# Side-chain choices for a minibinder against an acyl-CoA dehydrogenase

The target is an acyl-CoA dehydrogenase from Streptosporangiaceae, or possibly one domain of it. The site is a mostly helical surface, with a hydrophobic middle bordered by charged side chains and loops.

Target sequence: MGTTDSLAGYLRARARWRLDRVQSADGGWNARCALALLDAASYAESLPADDPLIAALKEAGCFGPYGVGEFAPDEAVAKLIDFWHSGEPWELLTAIPPVARGGAVPTRG

Starting minibinder, 83 residues: NPLTEEEKAEKLKRLPQLVKDLIELGKEYADEIESPKEKKEFIEYIRDALRLFLKFYLKGDADDEQVEKVTEAIMDLIKKAVQ

The two are predicted to dock like this:
């Protein structure tokens, strides 16, 4: 399984987790997150293995110490993914390396 | 911000795989629902979420009629898959 396939598989697994949490009273939240993650999975799967975004994820350790393992986010990255609900898929992938390194949140909303 | 023609084309290239994923995952979840009433409620919940998603996915460049047409086409596939 290649790195892009492993990442897409993780994103799809979290989309499934969101669908499993669907409730009539959640305002569409779980489905919105699931759809955003499915979009991100489709995007990630389409990337070449040498794409700069994939390289940055490898450098951040998301595919193990040699960049050839399955996608394995730390707790901070896992939370980022689980709460992803809107925006372009490349924005999610761009946000992962700083979070994996324990970087400060750079946004002011 | 309206999408450029290139941005629109890129999103449309991704859409078939997103739809395939939604159908597969939706079927897996719906197969766990025993109640026909709850299954119907799940389908309607998904339709509403999908409509909203598509409206913002295209950043309003598609008019409401186009969004509805695409939403219903996808929903027909989902309903077929979960029956």
């Amino acid at each position: 399984m290649g790195t892009t396939d492993s990442l897409a598989g993780y994103l799809r697994a979290r989309a499934r987790w969101r669908l499993d949490r669907v409730q009539s009273a959640d305002g569409g939240w779980n489905a919105r997150c699931a759809l955003a993650l499915l979009d991100a999975a489709s995007y990630a799967e389409s990337l070449p293995a040498d794409d700069p975004l994939i390289a940055a994820l490898k450098e951040a350790g998301c595919f193990g110490p040699y960049g050839v393992g399955e996608f394995a986010p730390d707790e901070a990255v896992a939370k980022l993914i689980d709460f992803w609900h809107s925006g372009e898929p490349w924005e999610l992938l761009t946000a992962i390396p700083p979070v994996a390194r324990g970087g400060a949140v750079p946004t002011r909303g | 911000n309206p999408l450029t023609e290139e941005e629109k084309a890129e999103k449309l290239k991704r859409l078939p795989q997103l739809v395939k994923d939604l159908i597969e995952l939706g079927k897996e979840y719906a197969d766990e629902i025993e109640s026909p009433k709850e299954k119907k409620e799940f389908i309607e919940y998904i339709r509403d979420a999908l409509r909203l998603f598509l409206k913002f996915y295209l950043k309003g460049d598609a008019d409401d009629e186009q969004v509805e047409k695409v939403t219903e086409a996808i929903m027909d596939l989902i309903k077929k898959a979960v029956q």

At the start, the binder's first helix lies across target Leu19, Leu35 and Leu38, forming salt bridges with target Arg12, Arg16, Asp39 and Glu88. Its second helix runs alongside and reaches the target loop around Asp26.

All structures and effects described here are computed, and none has been confirmed by experiment. Each candidate is made from the running best, initially the starting design, and its mutations are carried forward only if it ranks higher.

## 1. L18R

What happens when binder Leu18, in the first helix, becomes arginine?

Result: The predicted effect is negative. Leu18 rests against target Leu38 and Asp39, whereas the arginine candidate cannot be placed reliably. The nearby aspartate might seem a good partner, but a long, charged side chain probably fits poorly in this partly hydrophobic space.

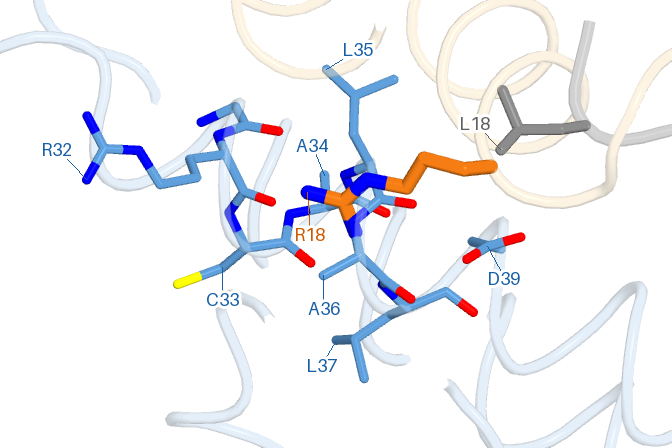
L18R overlaid on the earlier pose, with the old side chain gray, the new one orange and target residues, including Leu35 and Asp39, blue. Here and below, any dashes link polar atoms that lie close in one sampled model; the text goes by what most predictions agree on, which may be fewer bonds.

## 2. L25D and Y29V

Farther along the first helix, how does the binder fare with aspartate for Leu25 and valine for Tyr29?

Result: The pair is predicted to diminish binding. Leu25 covers target Ala15, Arg16 and Leu38, and Tyr29 meets target Leu19 and Asp20. With both replaced, the binder's position is uncertain. Lost nonpolar coverage is a plausible cause, though the two mutations cannot be judged separately.

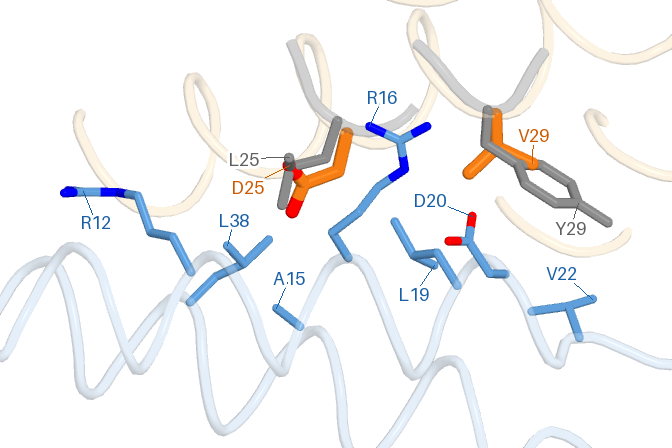
L25D and Y29V overlaid on the earlier pose, near target Ala15, Arg16, Leu19, Asp20 and Leu38.

## 3. E7Q

Does it matter if binder Glu7, early in the first helix, becomes an uncharged glutamine?

Result: Predicted affinity rises sharply, and E7Q enters the running best. Glu7 has no consistent partner, but Gln7 lies against target Trp90. Binder Leu3 also gains contact with target Glu88 and Trp90, and binder Lys11 adds packing to its salt bridge with Glu88. Removing a negative charge may let this end of the binder settle nearer that acidic residue.

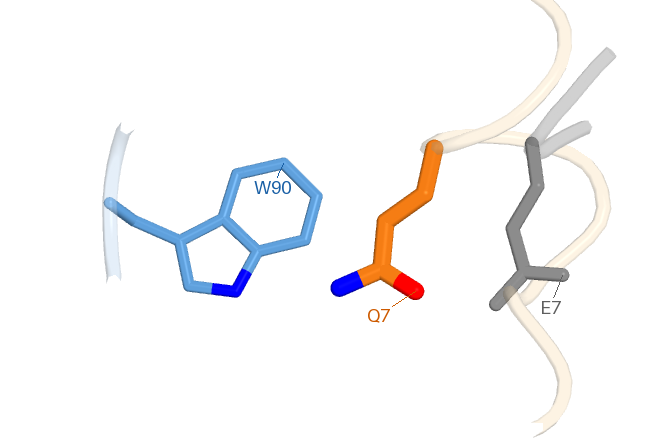
E7Q beside target Trp90.

## 4. L3R and E28W

What follows if Leu3, in the binder's opening loop, becomes arginine while first-helix Glu28 becomes tryptophan?

Result: The combination is predicted to be strongly deleterious. Leu3 sits against target Glu88 and Trp90, and Glu28 pairs with target Arg16; the candidate has no dependable binding arrangement. One mutation puts a charge at a nonpolar contact and the other takes the charge from a salt bridge, so either could be responsible.

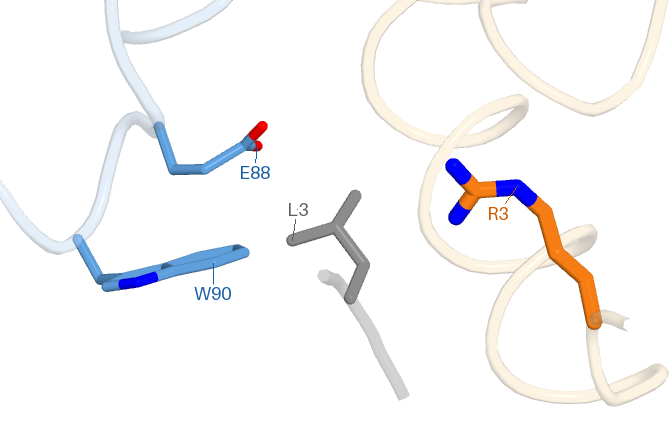
L3R overlaid on the earlier pose, near target Glu88 and Trp90.

## 5. E28V and L52G

Suppose binder Glu28 becomes valine and Leu52, in the second helix, becomes glycine. Which way does the prediction move?

Result: Predicted affinity falls. Val28 only grazes target Arg16, where glutamate makes a salt bridge, and Gly52 loses leucine's faint contact with target Arg32. The missing charge pair may matter, as may glycine's tendency to loosen a helix.

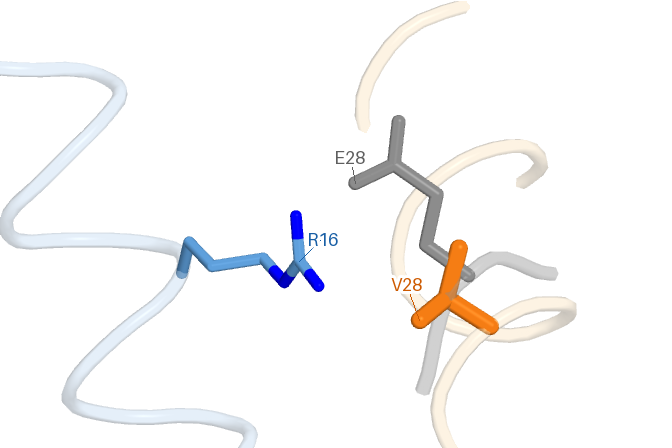
E28V beside target Arg16.

## 6. L25I

Can the interface tell binder Leu25 from its isomer, isoleucine?

Result: The mutation is predicted to be roughly neutral, and Leu25 stays. Ile25 keeps contact with target Arg16 and Leu19 but not Leu38. Elsewhere, binder Tyr45 gains a hydrogen bond to the backbone of target Asn30, while binder Leu3 and Gln7 lose their target contacts. These shifts may offset one another.

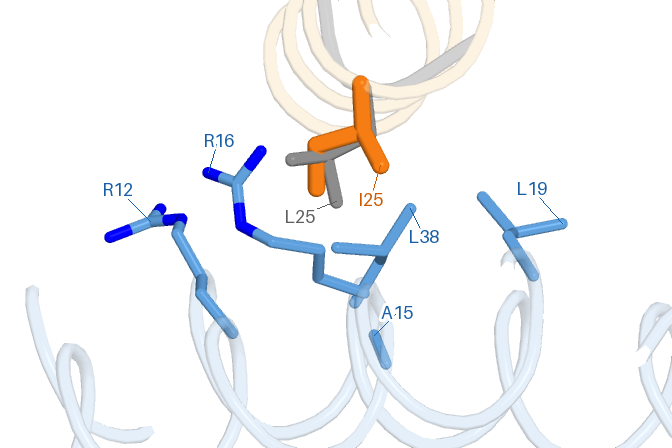
L25I among target Arg12, Ala15, Arg16, Leu19 and Leu38.

## 7. L52W and F53W

What do tryptophans do in place of Leu52 and Phe53 on the binder's second helix?

Result: Together they have a negative predicted effect. Trp52 meets target Arg32 more fully than leucine does, and Trp53 retains phenylalanine's contact with target Leu35. However, binder Leu3 and Gln7 come away from target Trp90, and Leu3 also leaves target Glu88. The larger rings may shift how the binder sits.

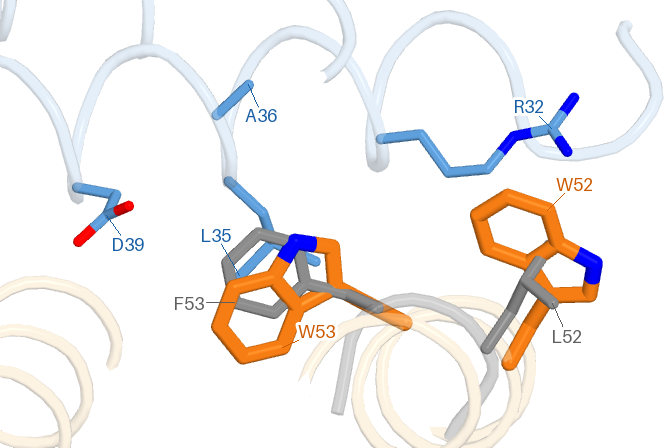
L52W and F53W near target Arg32, Leu35, Ala36 and Asp39.

## 8. L52Y

And if binder Leu52 alone changes, this time to tyrosine?

Result: Predicted affinity falls steeply. Tyr52 leans on target Arg32, which leucine scarcely reaches, so the contacts do not explain the loss. Nor does size alone, since the candidate with two tryptophans suffers less.

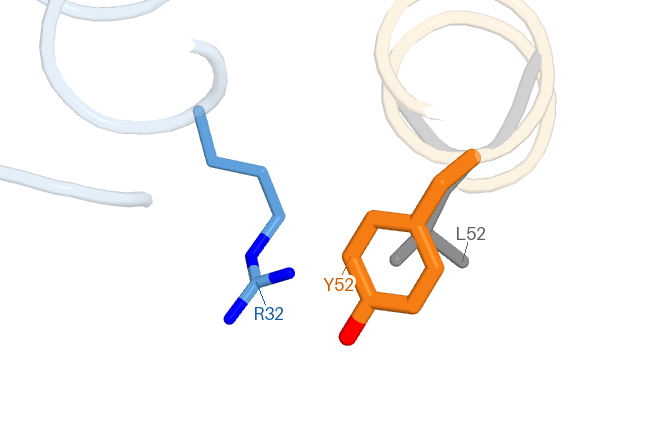
L52Y beside target Arg32.

## 9. D21P

How does the binder respond to proline in place of Asp21, within its first helix?

Result: The predicted effect is strongly negative. Asp21 forms a salt bridge with target Arg12 and touches target Leu38, but no trustworthy complex emerges with proline. It cannot pair with arginine and lacks the backbone NH used in helical hydrogen bonds, and both features may contribute.

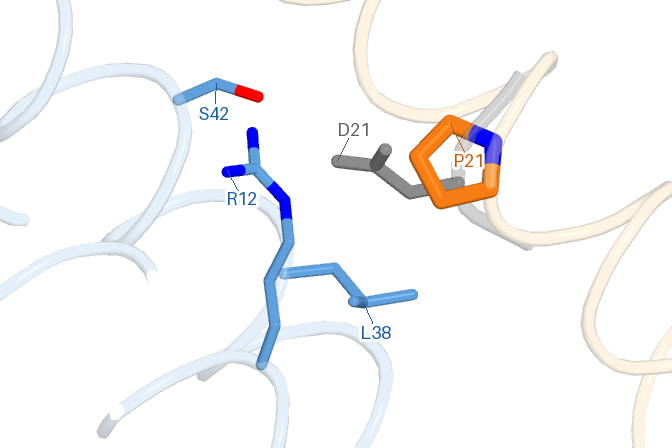
D21P overlaid on the earlier pose, near target Arg12, Leu38 and Ser42.

## 10. L18P

What about proline one turn earlier, at binder Leu18?

Result: This is predicted to diminish binding greatly. In the running best, Leu18 lies against target Asp39; with proline, the binder's placement is unresolved. Proline probably distorts the helix, and together with L18R this suggests that the position suits a nonpolar residue that readily forms helices.

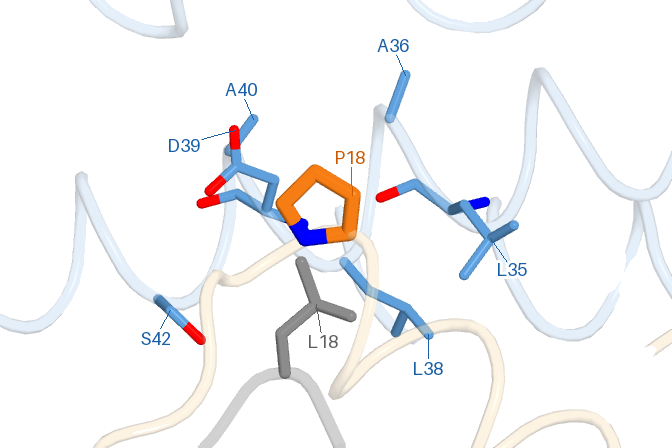
L18P overlaid on the earlier pose, near target Leu35, Leu38, Asp39 and Ser42.

## 11. F42Y

What is the effect of adding a hydroxyl to binder Phe42, in the second helix, to make tyrosine?

Result: The mutation is predicted to be deleterious. Tyr42 makes fuller contact with target Val22 than phenylalanine does, while binder Gln17 loses touch with target Ser42. The hydroxyl may be awkward in nonpolar surroundings, but the contacts give no clear cause.

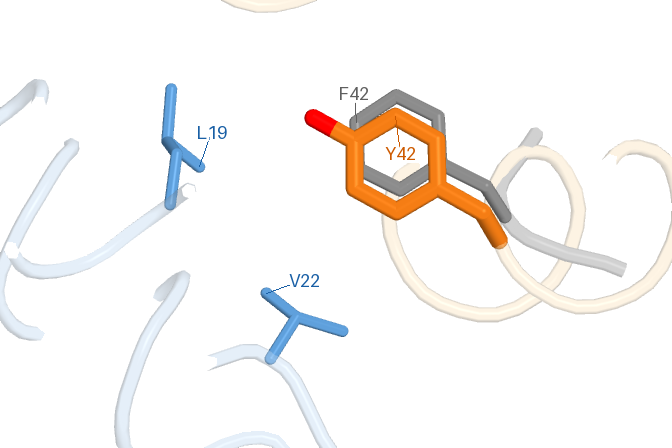
F42Y near target Leu19 and Val22.

## 12. D21W

How does tryptophan compare with the binder's Asp21?

Result: Predicted affinity falls a long way. Aspartate sits by target Arg12 and Leu38, whereas the tryptophan candidate finds no convincing position. Tryptophan can occupy a helix more easily than proline, yet both fare badly, which points to the salt bridge with Arg12 as a likely shared loss.

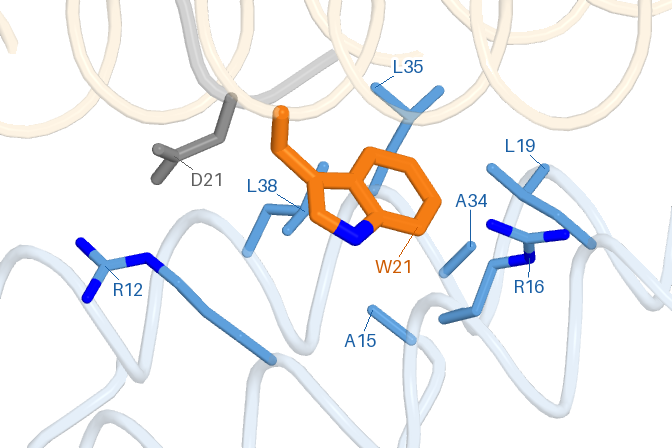
D21W overlaid on the earlier pose, near target Arg12, Arg16, Leu35 and Leu38.

## 13. Q17E and Y45H

What if the binder takes glutamate for first-helix Gln17 and histidine for second-helix Tyr45?

Result: The pair has a large negative predicted effect. Gln17 touches target Ser42. Tyr45 nestles among target Val22, Asp26, Gly28 and Ala31, hydrogen bonding to Asp26 and the Ala31 backbone. The candidate's own contacts are too uncertain to read. Histidine may be too short to make those bonds, although the added charge at binder position 17 could also contribute.

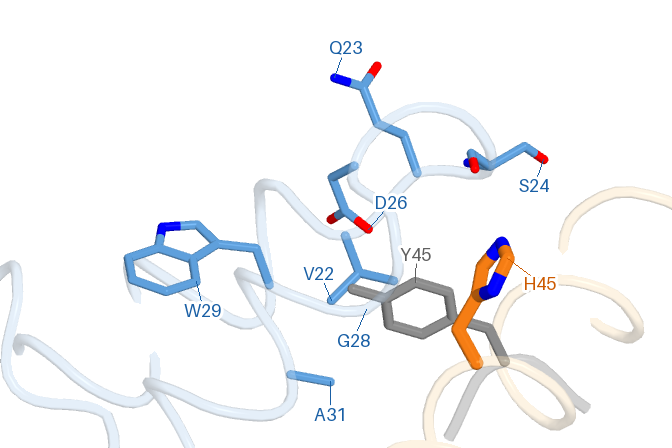
Y45H near target Val22, Asp26, Gly28 and Ala31.

## 14. R14K and Y29D

Where does a candidate rank with lysine for Arg14 and aspartate for Tyr29, both in the binder's first helix?

Result: Predicted affinity is about unchanged, and neither mutation is kept. Arg14 forms a salt bridge with target Asp39 and touches target Ser42, Tyr43 and Pro89, while Tyr29 covers target Leu19 and Asp20. Neither replacement holds a steady contact, and the binder adopts a different pose. The tie therefore does not show that the original interface tolerates these mutations.

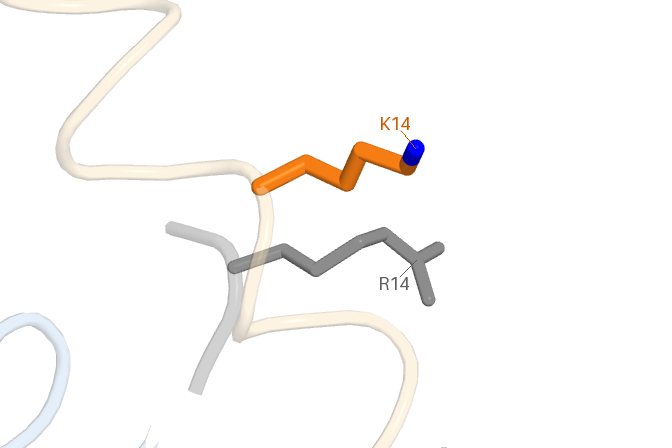
R14K with the old binder overlaid on the new pose and no target residue close enough to draw.

## 15. L22V

What comes of shortening binder Leu22, in the first helix, to valine?

Result: L22V is predicted to boost binding greatly and joins E7Q in the running best. Leucine presses against target Leu35 and Leu38, which valine only brushes. Meanwhile, binder Glu10 gains contact with target Tyr43, and binder Phe42 settles against target Val22. Binder Gln17 leaves target Ser42, and binder Tyr57 loses a hydrogen bond to target Asp39. A smaller central side chain may allow both helices to seat better overall.

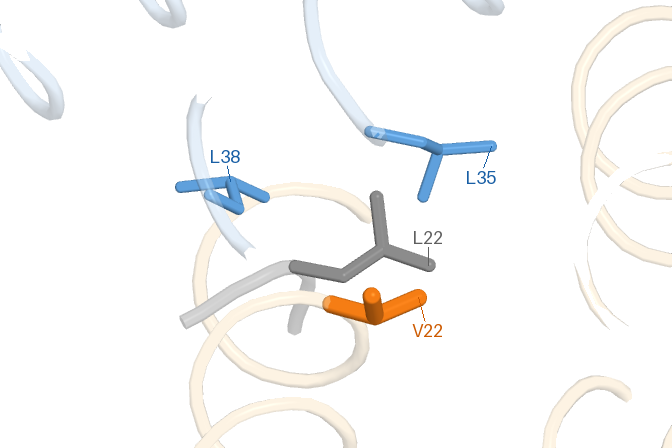
L22V beside target Leu35 and Leu38.

## 16. R14F

How does an aromatic ring, phenylalanine, perform in place of binder Arg14?

Result: It is predicted to be highly deleterious. Arginine's salt bridge to target Asp39 disappears, along with its packing against target Ser42, Tyr43 and Pro89. The binder changes pose, leaving Phe14 without a lasting partner. Lysine also accompanies a changed pose, albeit alongside Y29D, so arginine itself may help hold the original orientation.

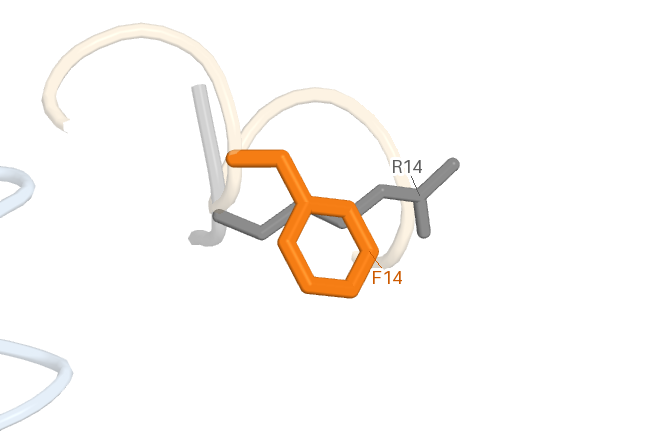
R14F with the old binder overlaid on the new pose and no target residue within drawing range.

## 17. A49E

What happens when Ala49, in the binder's second helix, becomes glutamate?

Result: Predicted affinity falls sharply. The alanine's methyl group meets target Ala31, whereas Glu49 has no stable contact and the binder sits differently. This close approach probably leaves little room for a longer, charged side chain.

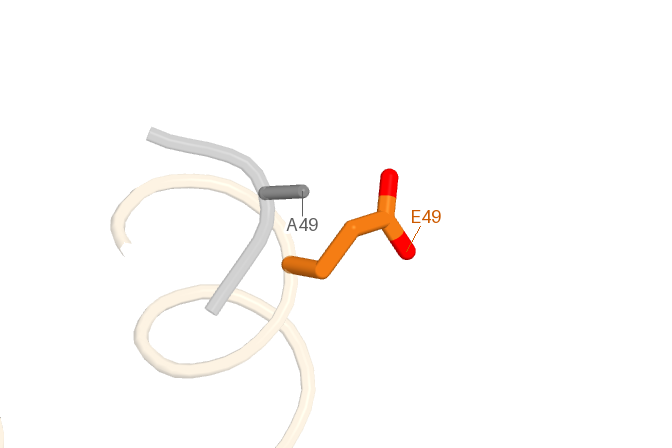
A49E with the old binder overlaid on the new pose and no target residue near enough to show.

## 18. F53Y and D61I

How does the binder fare with tyrosine for second-helix Phe53 and isoleucine for loop residue Asp61?

Result: The pair is predicted to be beneficial, and both mutations are kept. Tyr53 retains phenylalanine's contacts with target Leu35 and Asp39, reaches target Ala36 and hydrogen bonds to Asp39. Binder Arg14 leaves target Pro89 and gains a hydrogen bond to target Ser42, which binder Gln17 touches again. Binder residue 61 has no consistent target contact in either form. The new hydroxyl is an appealing explanation, but no candidate separates it from D61I.

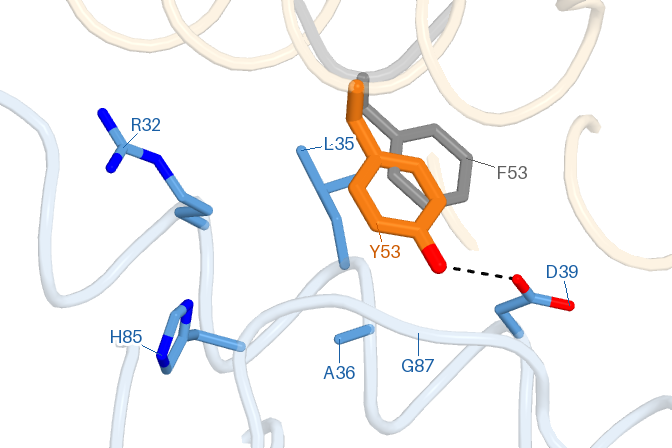
F53Y near target Leu35, Ala36 and Asp39.

## What this target wants from a binder

The best design overall carries E7Q, L22V, F53Y and D61I. It ranks far above the start, and its interface is predicted with confidence.

Final sequence: NPLTEEQKAEKLKRLPQLVKDVIELGKEYADEIESPKEKKEFIEYIRDALRLYLKFYLKGIADDEQVEKVTEAIMDLIKKAVQ

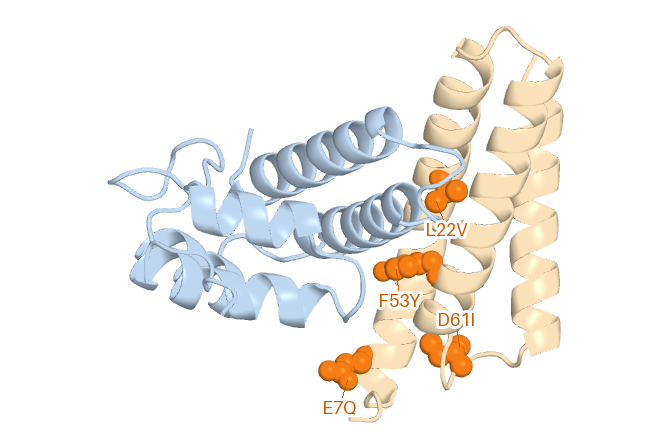
The whole final complex, with the target pale blue, the binder pale orange and side chains that differ from the start as orange spheres.

The predictions favor a nonpolar center, with binder Leu18 and Leu25 covering the patch around target Leu19 and Leu38. Compact side chains suit two other binder positions: valine over leucine at 22, and alanine over glutamate at 49.

Around that center they favor complementary charges. Binder Lys11, Arg14, Asp21 and Glu28 pair with target Glu88, Asp39, Arg12 and Arg16, respectively, and single mutations give the clearest support to Arg14 and Asp21. Near target Trp90, the preference is for uncharged binder residues, Leu3 and Gln7. Tyrosines combine packing with hydrogen bonds, binder Tyr29, Tyr45 and Tyr53 meeting target Asp20, Asp26 and Asp39, though none is tested alone.

The predictions disfavor proline within the first helix, arginine at binder position 18, and tyrosine at 42 or 52. Fuller contact at one residue can accompany lower predicted affinity, so each side chain is best judged by how the whole binder sits.